We start with a nanobody of 115 residues, modelled against a gamma-butyrobetaine hydroxylase-like N-terminal domain-containing protein from Pseudomonadota.

Here is the target: MCPDKPYEPWPDNIIYEASDRLLVIKFNSGEEFNLPAEYLRVESPSAEVMGHNGKKNIVYGRKFVGITNIEEVGNYAVRLIFDDLHDTGIYTWERLYELGQGYSENWKRYISELDKKGLSREP

And here is our starting binder: QLQLVESGGGLVQAGGSMRLSCAASRNINTYSMGWHRQAPGKQRELVAKILFSRTRYADSVKGRFTISRDNTKNTVYLQMNSLKVEDTAVYYCAAIPLLNGKEYWGQGTQVTVSS

Predicted structure:
């Protein structure tokens, strides 16, 4: 194993652009991600998404969801509060970084799952 | 709307210390707060910013300046130590809301460092 410490993501800047419903995060790596509020909502780490029976509950109908508040949790995460009243998702800086890196693949997978289940992004 | 009022500037000898304050008219815990400065004939530059518990500094002030905030008092501070003549400038407090992106600025406070 490499003896160097793993990269630890930290935000240099974080801004929610409400007109586009994008959370824009620039990390200490220099990388900048434009993360749609819908994407963050459907990938929320809350119990609603993870399901009590060990099977993920697919979140749908959130095409126009927005973020209404951003609260720091300790020094390692933020709570995102959405206008559909979802407020239980806590996103670590590492999770946001992973979501940024994986956006194209995660979104494609999400759309495919909606199609398979006959569900829609429309509210 | 957010109003920002800076205070604490003045004349200080090189090597000295000074603390600036920026009082906000309402809660600032959802803003990215920062200090900028503009010396005569130069463009305004970022000095320090604070986003939640994370701080960032211009290279020219690292180790000498410390930004902090007290959300219960809606106030942001800039502690300036080991001041140099080159630090002479008008210092501005800035707030960028995490939501909606509109910047707010104070009127500025003069800091003059004499040799």
């Amino acid at each position: 194993m490499c003896p160097d410490k793993p990269y630890e993501p930290w935000p240099d800047n974080i801004i929610y652009e409400a007109s586009d419903r994008l959370l824009v995060i620039k990390f200490n790596s220099g990388e900048e991600f434009n993360l749609p509020a819908e994407y963050l909502r459907v990938e929320s780490p809350s119990a609603e998404v993870m399901g009590h029976n060990g099977k993920k509950n697919i979140v749908y109908g959130r095409k126009f969801v927005g973020i209404t508040n951003i609260e720091e949790v300790g020094n390692y995460a933020v709570r995102l509060i959405f206008d559909d009243l979802h407020d239980t998702g806590i996103y670590t800086w590492e999770r946001l970084y992973e979501l940024g890196q994986g956006y194209s693949e995660n979104w494609k997978r999400y759309i495919s799952e909606l199609d398979k289940k006959g569900l829609s992004r429309e509210p | 709307q957010l109003q920002l009022v800076e205070s604490g500037g003045g004349l200080v000898q090189a090597g000295g210390s000074m603390r600036l304050s920026c009082a906000a008219s309402r809660n600032i815990n959802t803003y990215s707060m920062g200090w900028h400065r503009q010396a005569p004939g130069k463009q305004r530059e970022l000095v320090a910013k604070i986003l939640f518990s994370r701080t960032r500094y211009a290279d020219s002030v690292k180790g000498r300046f410390t930004i902090s905030r007290d959300n219960t008092k809606n106030t942001v501070y800039l502690q300036m130590n080991s001041l140099k003549v080159e630090d002479t400038a008008v210092y501005y407090c800035a707030a960028i809301p995490l939501l909606n992106g509109k910047e707010y600025w104070g009127q500025g406070t003069q800091v003059t460092v004499s040799s």

Every structure and every shift in binding here comes from computation, with nothing measured. Residues are numbered sequentially along each chain, without an antibody scheme.

The binder sits mainly on two loops. In CDR2, Leu51 rests on the target's Asn13 and Ile14, Phe52 reaches target Trp93, and Ser53 hydrogen-bonds to target Glu72. In CDR3, Leu98 and Leu99 cover target Ile70, while the backbones of Leu98 and Asn100 pair with that of target Tyr16. Each step mutates the best design so far, which we call the parent.

## Step 1: Along CDR2

We try L51W, F52N and S53Y together, and computed binding goes down. The variant has no reliable pose, so we can only look at what it gives up. Binder Phe52 lies against target Glu72, Val78 and Trp93, and a small polar asparagine between two bulky new rings may fill that space poorly.

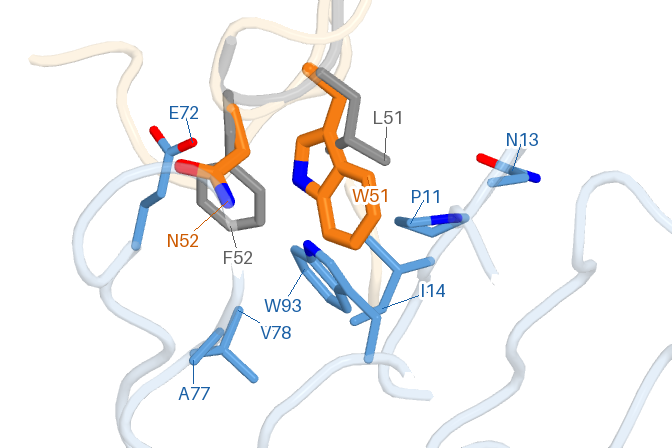
F52N and L51W laid onto the parent's pose, with old side chains gray, new ones orange, and target residues, including Ile14, Glu72 and Trp93, blue. The close-ups each come from a single predicted structure, whose polar contacts are dashed; some don't hold up in repeat predictions, and the text doesn't count them.

## Step 2: Positions 52 and 54

With F52S and R54F, computed binding also falls, and no pose is convincing. Serine removes the ring at 52, and phenylalanine cannot replace binder Arg54's hydrogen bond to the backbone of target Asn75. Either could be responsible.

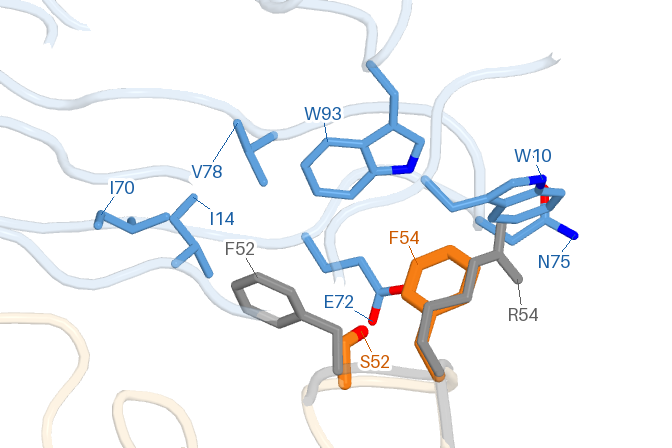
F52S and R54F laid onto the parent's pose, near target Trp10, Asn75 and Trp93.

## Step 3: Across two loops

Next come R54S, L99F and G101F, and computed binding drops. The binder loses the arginine resting on target Trp10, and gains rings in place of a packed leucine and a glycine with no steady contact. Crowding is possible, but the pose is too uncertain to tell.

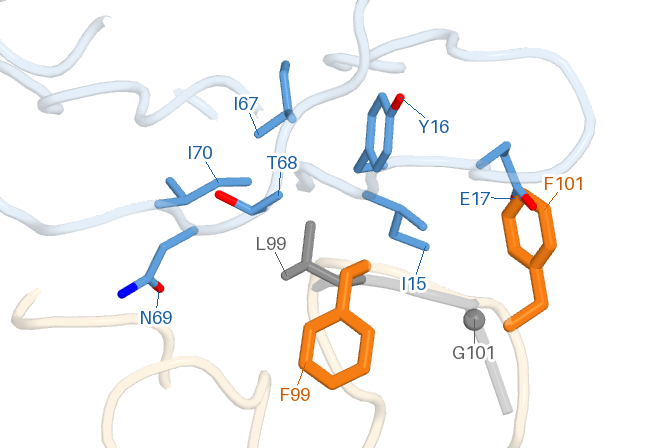
L99F and G101F laid onto the parent's pose, near target Ile15, Tyr16 and Ile70.

## Step 4: CDR1 and CDR3

Still on the starting design, we make T30N and L98F, and computed binding goes up. Binder Thr30 only grazes the target, whereas the amide of Asn30 hydrogen-bonds to target Asn69. Binder Phe98 keeps leucine's backbone pairing with target Tyr16 and offers a broader nonpolar face to target Ile14 and Ile70. Binder Phe52 now touches that Ile14 too. Either mutation could supply the gain, and both go forward.

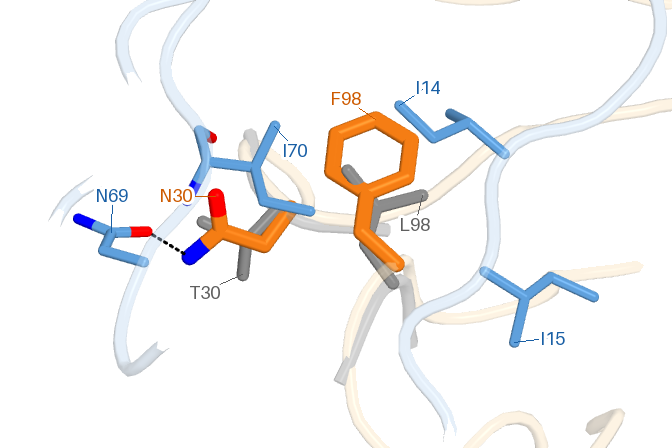
L98F and T30N beside target Ile14, Asn69 and Ile70.

## Step 5: Two charges and a glycine

L51K, S53G and P97D together raise computed binding, and the pose shifts. Binder Lys51 trades leucine's packing for a hydrogen bond to target Asn13. Binder Gly53 gives up serine's bonds to target Glu72, and Asp97 finds no steady partner.

Now look at the neighbours. Binder Asn29 pairs backbones with target Glu72, and the backbone of binder Phe52 bonds to target Trp10. In exchange, binder Asn30 and Lys49 lose their bonds to target Asn69 and Asp12. The benefit may lie in this new seating as a whole. All three mutations join the parent.

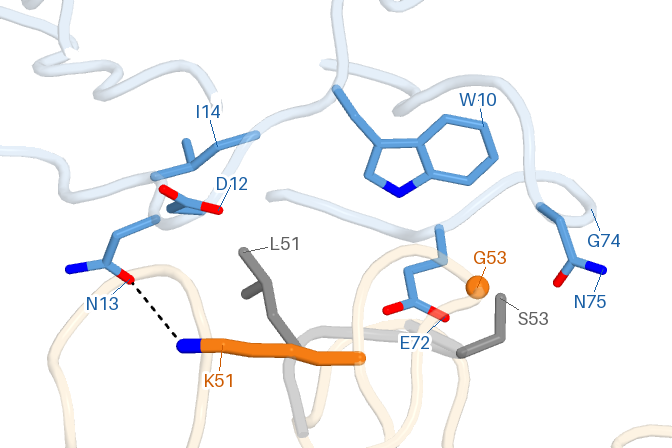
L51K and S53G beside target Trp10, Asn13 and Glu72.

## Step 6: A ring at 51

K51F alone sends computed binding sharply down. Phenylalanine cannot make lysine's hydrogen bond to target Asn13, and no dependable pose emerges. This suggests that the current seating benefits from a polar tip here.

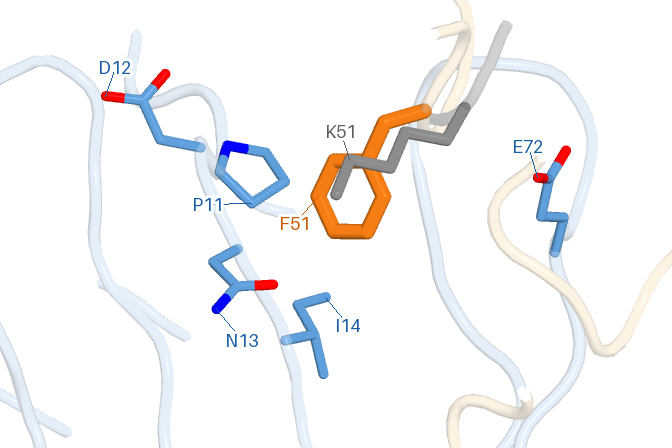
K51F beside target Asp12, Asn13 and Ile14.

## Step 7: Serine at 53

When we restore serine with G53S, computed binding falls steeply. Binder Ser53 settles against target Asn75, which glycine only brushes, and binder Asn30 regains its bond to target Asn69. These contacts do not explain the loss.

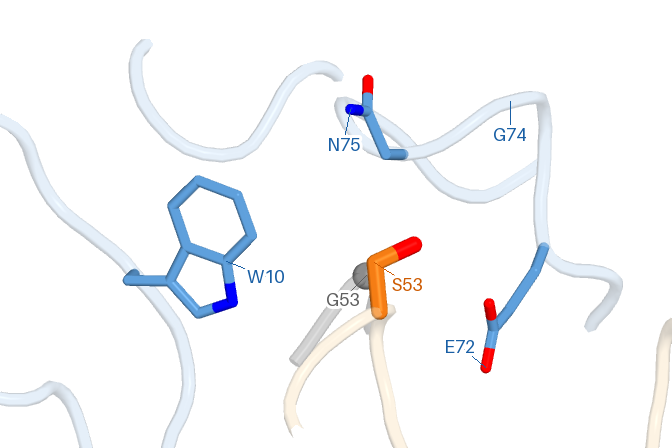
G53S beside target Trp10, Glu72 and Asn75.

## Step 8: Glycine in CDR3

With N100G, computed binding rises. In the parent, binder Asn100 no longer holds the target steadily, and Gly100 restores the backbone pairing with target Tyr16. Glycine allows backbone angles that other residues resist, which may let the loop meet the strand.

Elsewhere, binder Asn30 leaves target Glu71 to bond with target Asn69 and the Ile70 backbone. Binder Lys51 releases target Asn13 and now bonds to the Asp12 backbone. We keep N100G.

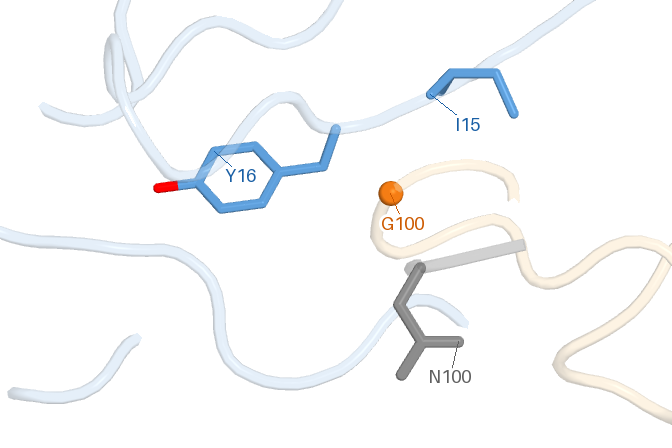
N100G beside target Ile15 and Tyr16.

## Step 9: Position 53 revisited

On this new parent, G53S lowers computed binding. The serine again meets target Asn75, and binder Lys51 recovers its bond to target Asn13, so the contacts give no reason for the decline. Perhaps this turn needs glycine's flexibility.

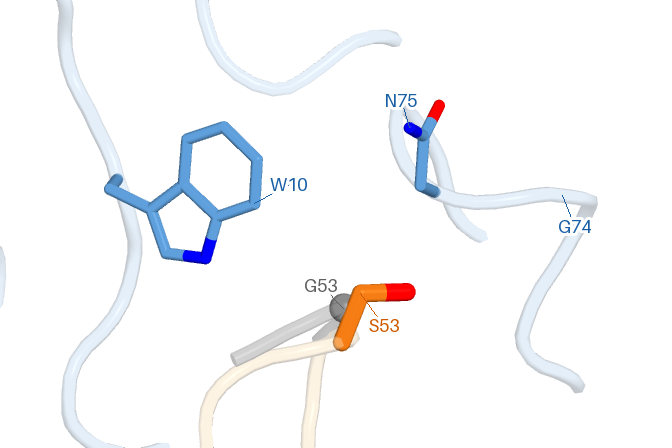
G53S beside target Trp10, Gly74 and Asn75.

## Step 10: Positions 51 and 53

Combining K51F with G53S takes computed binding far down. Binder Phe51 spreads over target Pro11 through Ile14, and Ser53 bonds to target Glu72 as it does in the starting design. But lysine's bond disappears, as do those from binder Asn29, Asn30 and Phe52 to target Glu72, Ile70 and Trp10, respectively. The local gains seem to cost the wider network.

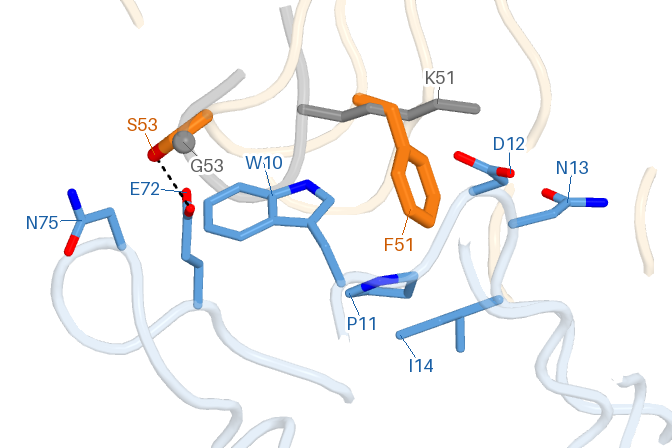
K51F and G53S beside target Asp12, Asn13 and Glu72.

## Step 11: Position 51 alone

What about K51F by itself on this parent? Computed binding drops heavily. The ring covers the same target stretch, and the same hydrogen bonds vanish, although binder Lys49 picks up the backbone of target Asp12. So phenylalanine disrupts the modelled network without any help from serine.

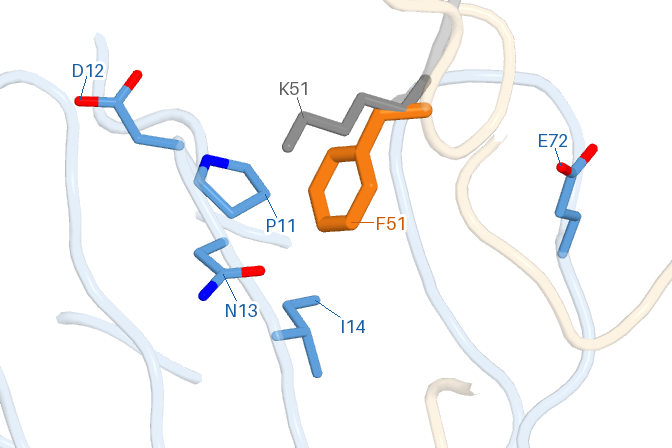
K51F beside target Pro11, Asp12, Asn13 and Ile14.

## Step 12: CDR2 and position 96

K51F, G53S and I96L together bring a large fall in computed binding. Binder Leu96 sits on target Ile15, which isoleucine hardly reaches. Yet Phe51 and Ser53 behave much as in step 10, with the same bonds lost, and the added packing evidently cannot compensate.

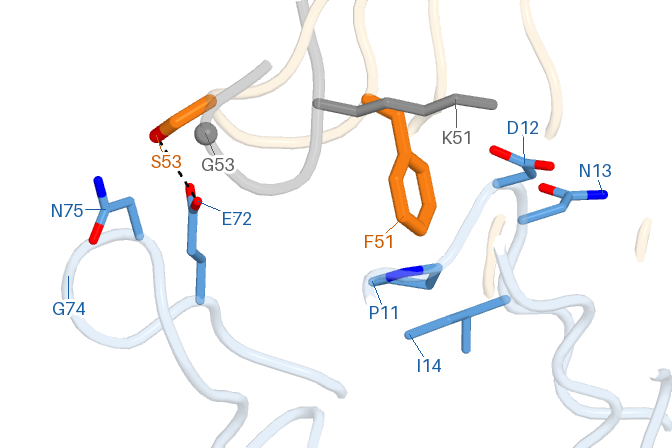
K51F and G53S beside target Pro11, Asp12 and Glu72.

## Step 13: Arginine at 99

Under K51F and L99R, computed binding goes down a long way. Binder Arg99 bonds to target Asn69 but surrenders leucine's packing across target Tyr16 and Thr68 through Ile70. The bond from binder Lys51 is gone, and binder Phe52 slips off target Asp12 and Asn13. Since K51F is costly alone, we cannot judge the arginine separately.

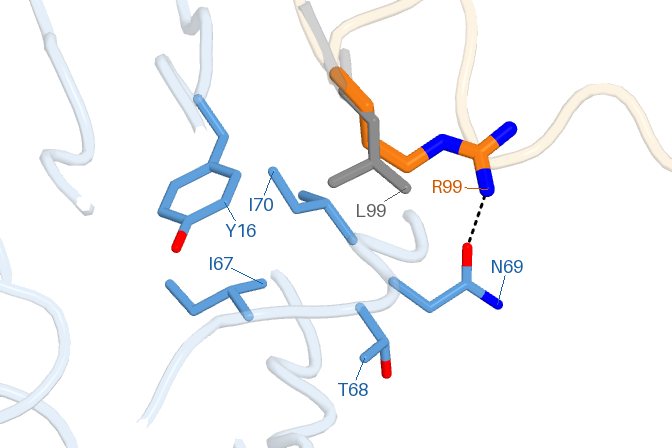
L99R beside target Tyr16, Thr68, Asn69 and Ile70.

## Step 14: Positions 30, 98 and 101

We turn to N30H, F98V and G101N, and computed binding plunges. No trustworthy pose remains. Histidine may not reproduce binder Asn30's bonds, and valine has less reach than the ring lying on target Ile70 and Glu72. The glycine replaced only skims target Ile15. We cannot divide the blame.

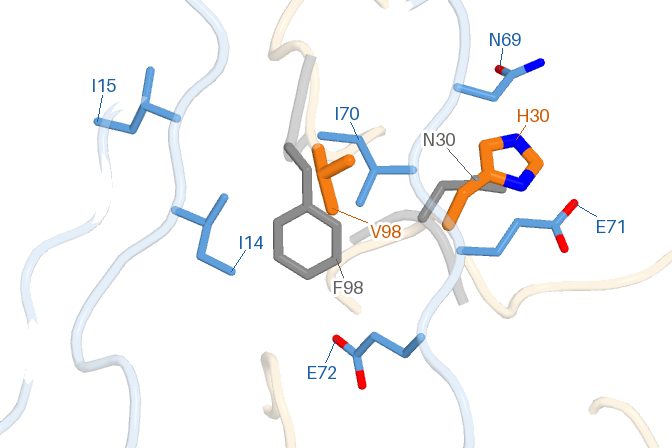
F98V and N30H beside target Asn69, Ile70 and Glu72.

## Step 15: Lysine at 54

R54K leaves computed binding essentially level. Both side chains are long and positively charged, and both lie against target Trp10, which probably explains the tie. The parent keeps its arginine.

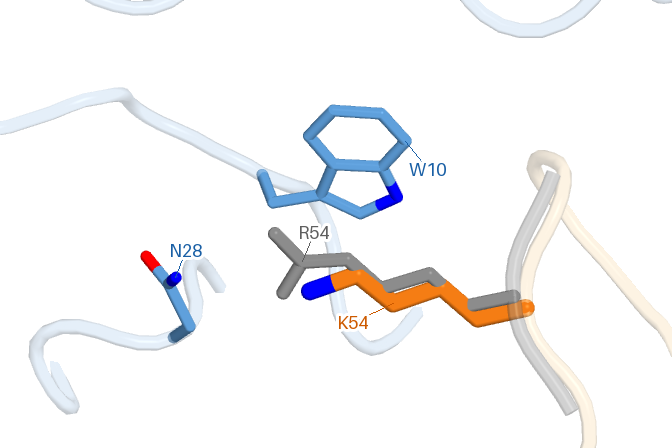
R54K beside target Trp10 and Asn28.

## Step 16: Positions 53 and 97

Pair G53S with D97E, and computed binding is much lower. Binder Glu97, like aspartate, scarcely meets target Ile15. Binder Ser53 leans on target Asn75, while binder Asn30 gains contact with target Glu71 but loses its bond to the Ile70 backbone. Serine's earlier results make it the likelier cause.

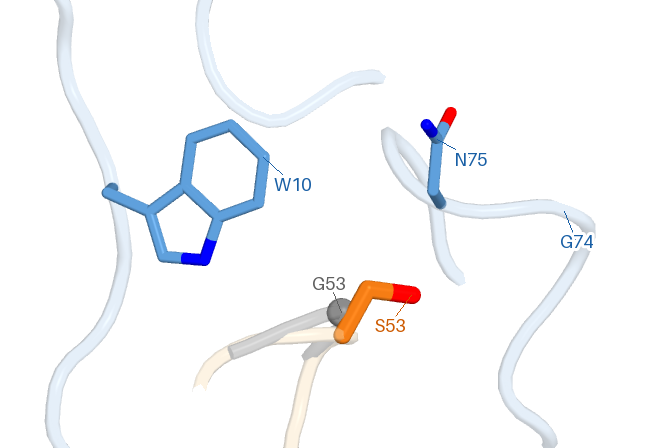
G53S with target Trp10, Gly74 and Asn75.

## Step 17: Positions 51 and 96

K51F with I96L cuts computed binding severely. Binder Leu96 again contacts target Ile15, but Phe51 replaces a hydrogen bond with packing, and its neighbour Phe52 loses hold of target Trp10, Pro11 and Asp12. Once more, a ring at 51 appears to unsettle the ring next door.

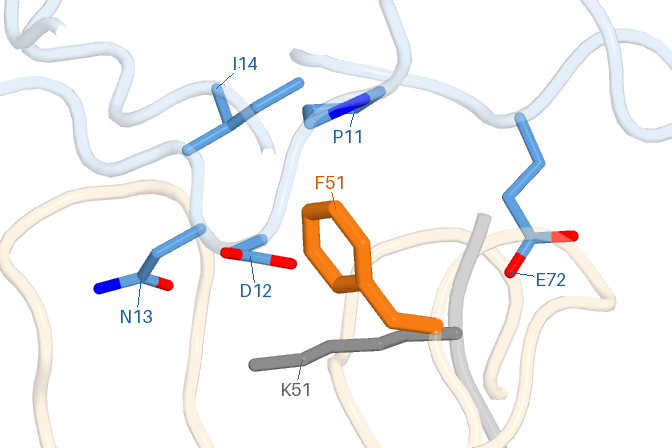
K51F with target Pro11, Asp12 and Asn13.

## Step 18: All three loops

After N30V, F52Y and F98V, computed binding is far lower, and the pose is uncertain. Valine at 30 cannot make asparagine's side-chain bonds, and valine at 98 offers target Ile70 less surface. Tyrosine adds a hydroxyl to a closely surrounded ring. Any of these could matter.

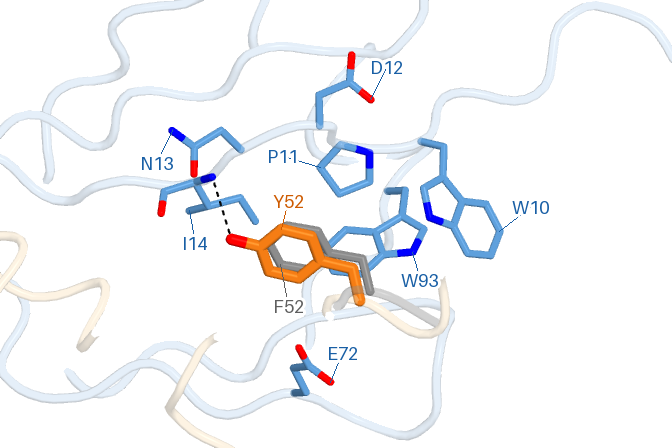
F52Y beside target Trp10, Ile14, Glu72 and Trp93.

## Step 19: Positions 52, 99 and 101

F52W, L99N and G101R drive computed binding strongly down, again without a credible pose. Tryptophan may be too large for binder Phe52's site, and asparagine too polar for the patch around target Tyr16 and Ile70. Arginine also replaces a flexible glycine, so the cause stays open.

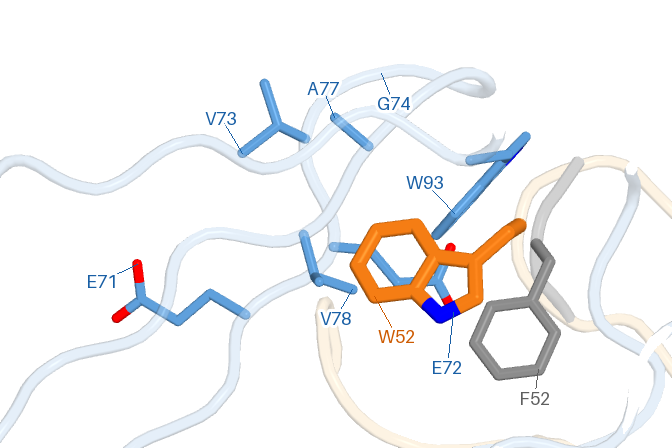
F52W laid onto the parent's pose, near target Glu72, Val78 and Trp93.

## What this target wants

The best design is the one from step 8, carrying T30N, L51K, S53G, P97D, L98F and N100G. Its computed binding is far above that of the start, and its interface is predicted with moderate confidence.

Here is its sequence: QLQLVESGGGLVQAGGSMRLSCAASRNINNYSMGWHRQAPGKQRELVAKIKFGRTRYADSVKGRFTISRDNTKNTVYLQMNSLKVEDTAVYYCAAIDFLGGKEYWGQGTQVTVSS

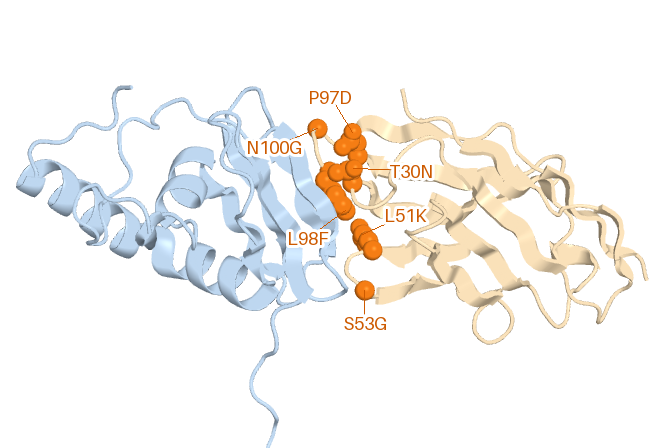
The whole final complex, with the target pale blue, the binder pale orange, and side chains that differ from the start as orange spheres.

The predictions favor a binder that pairs its backbone with the target's strands: binder Phe98 and Gly100 with target Tyr16, and binder Asn29 with target Glu72. Nonpolar side chains fill in around these bonds, with binder Phe52 against target Pro11 through Ile14 and Trp93, and binder Phe98 and Leu99 over target Ile70.

Polar residues complete the modelled interface. Binder Asn30 bonds to target Asn69 and Ile70, binder Lys51 reaches the backbone of target Asp12, and the binder's framework Arg69 forms a salt bridge with target Glu72. At binder position 54, either arginine or lysine suits target Trp10.

The clearest predicted preferences, from single mutations, are glycine over asparagine at 100, glycine over serine at 53, and lysine over phenylalanine at 51. The predictions also discourage replacing binder Asn30, Phe52, Phe98 or Leu99, though that evidence comes only from combinations. Above all, they favor preserving the hydrogen bonds across the interface over adding packing at one spot.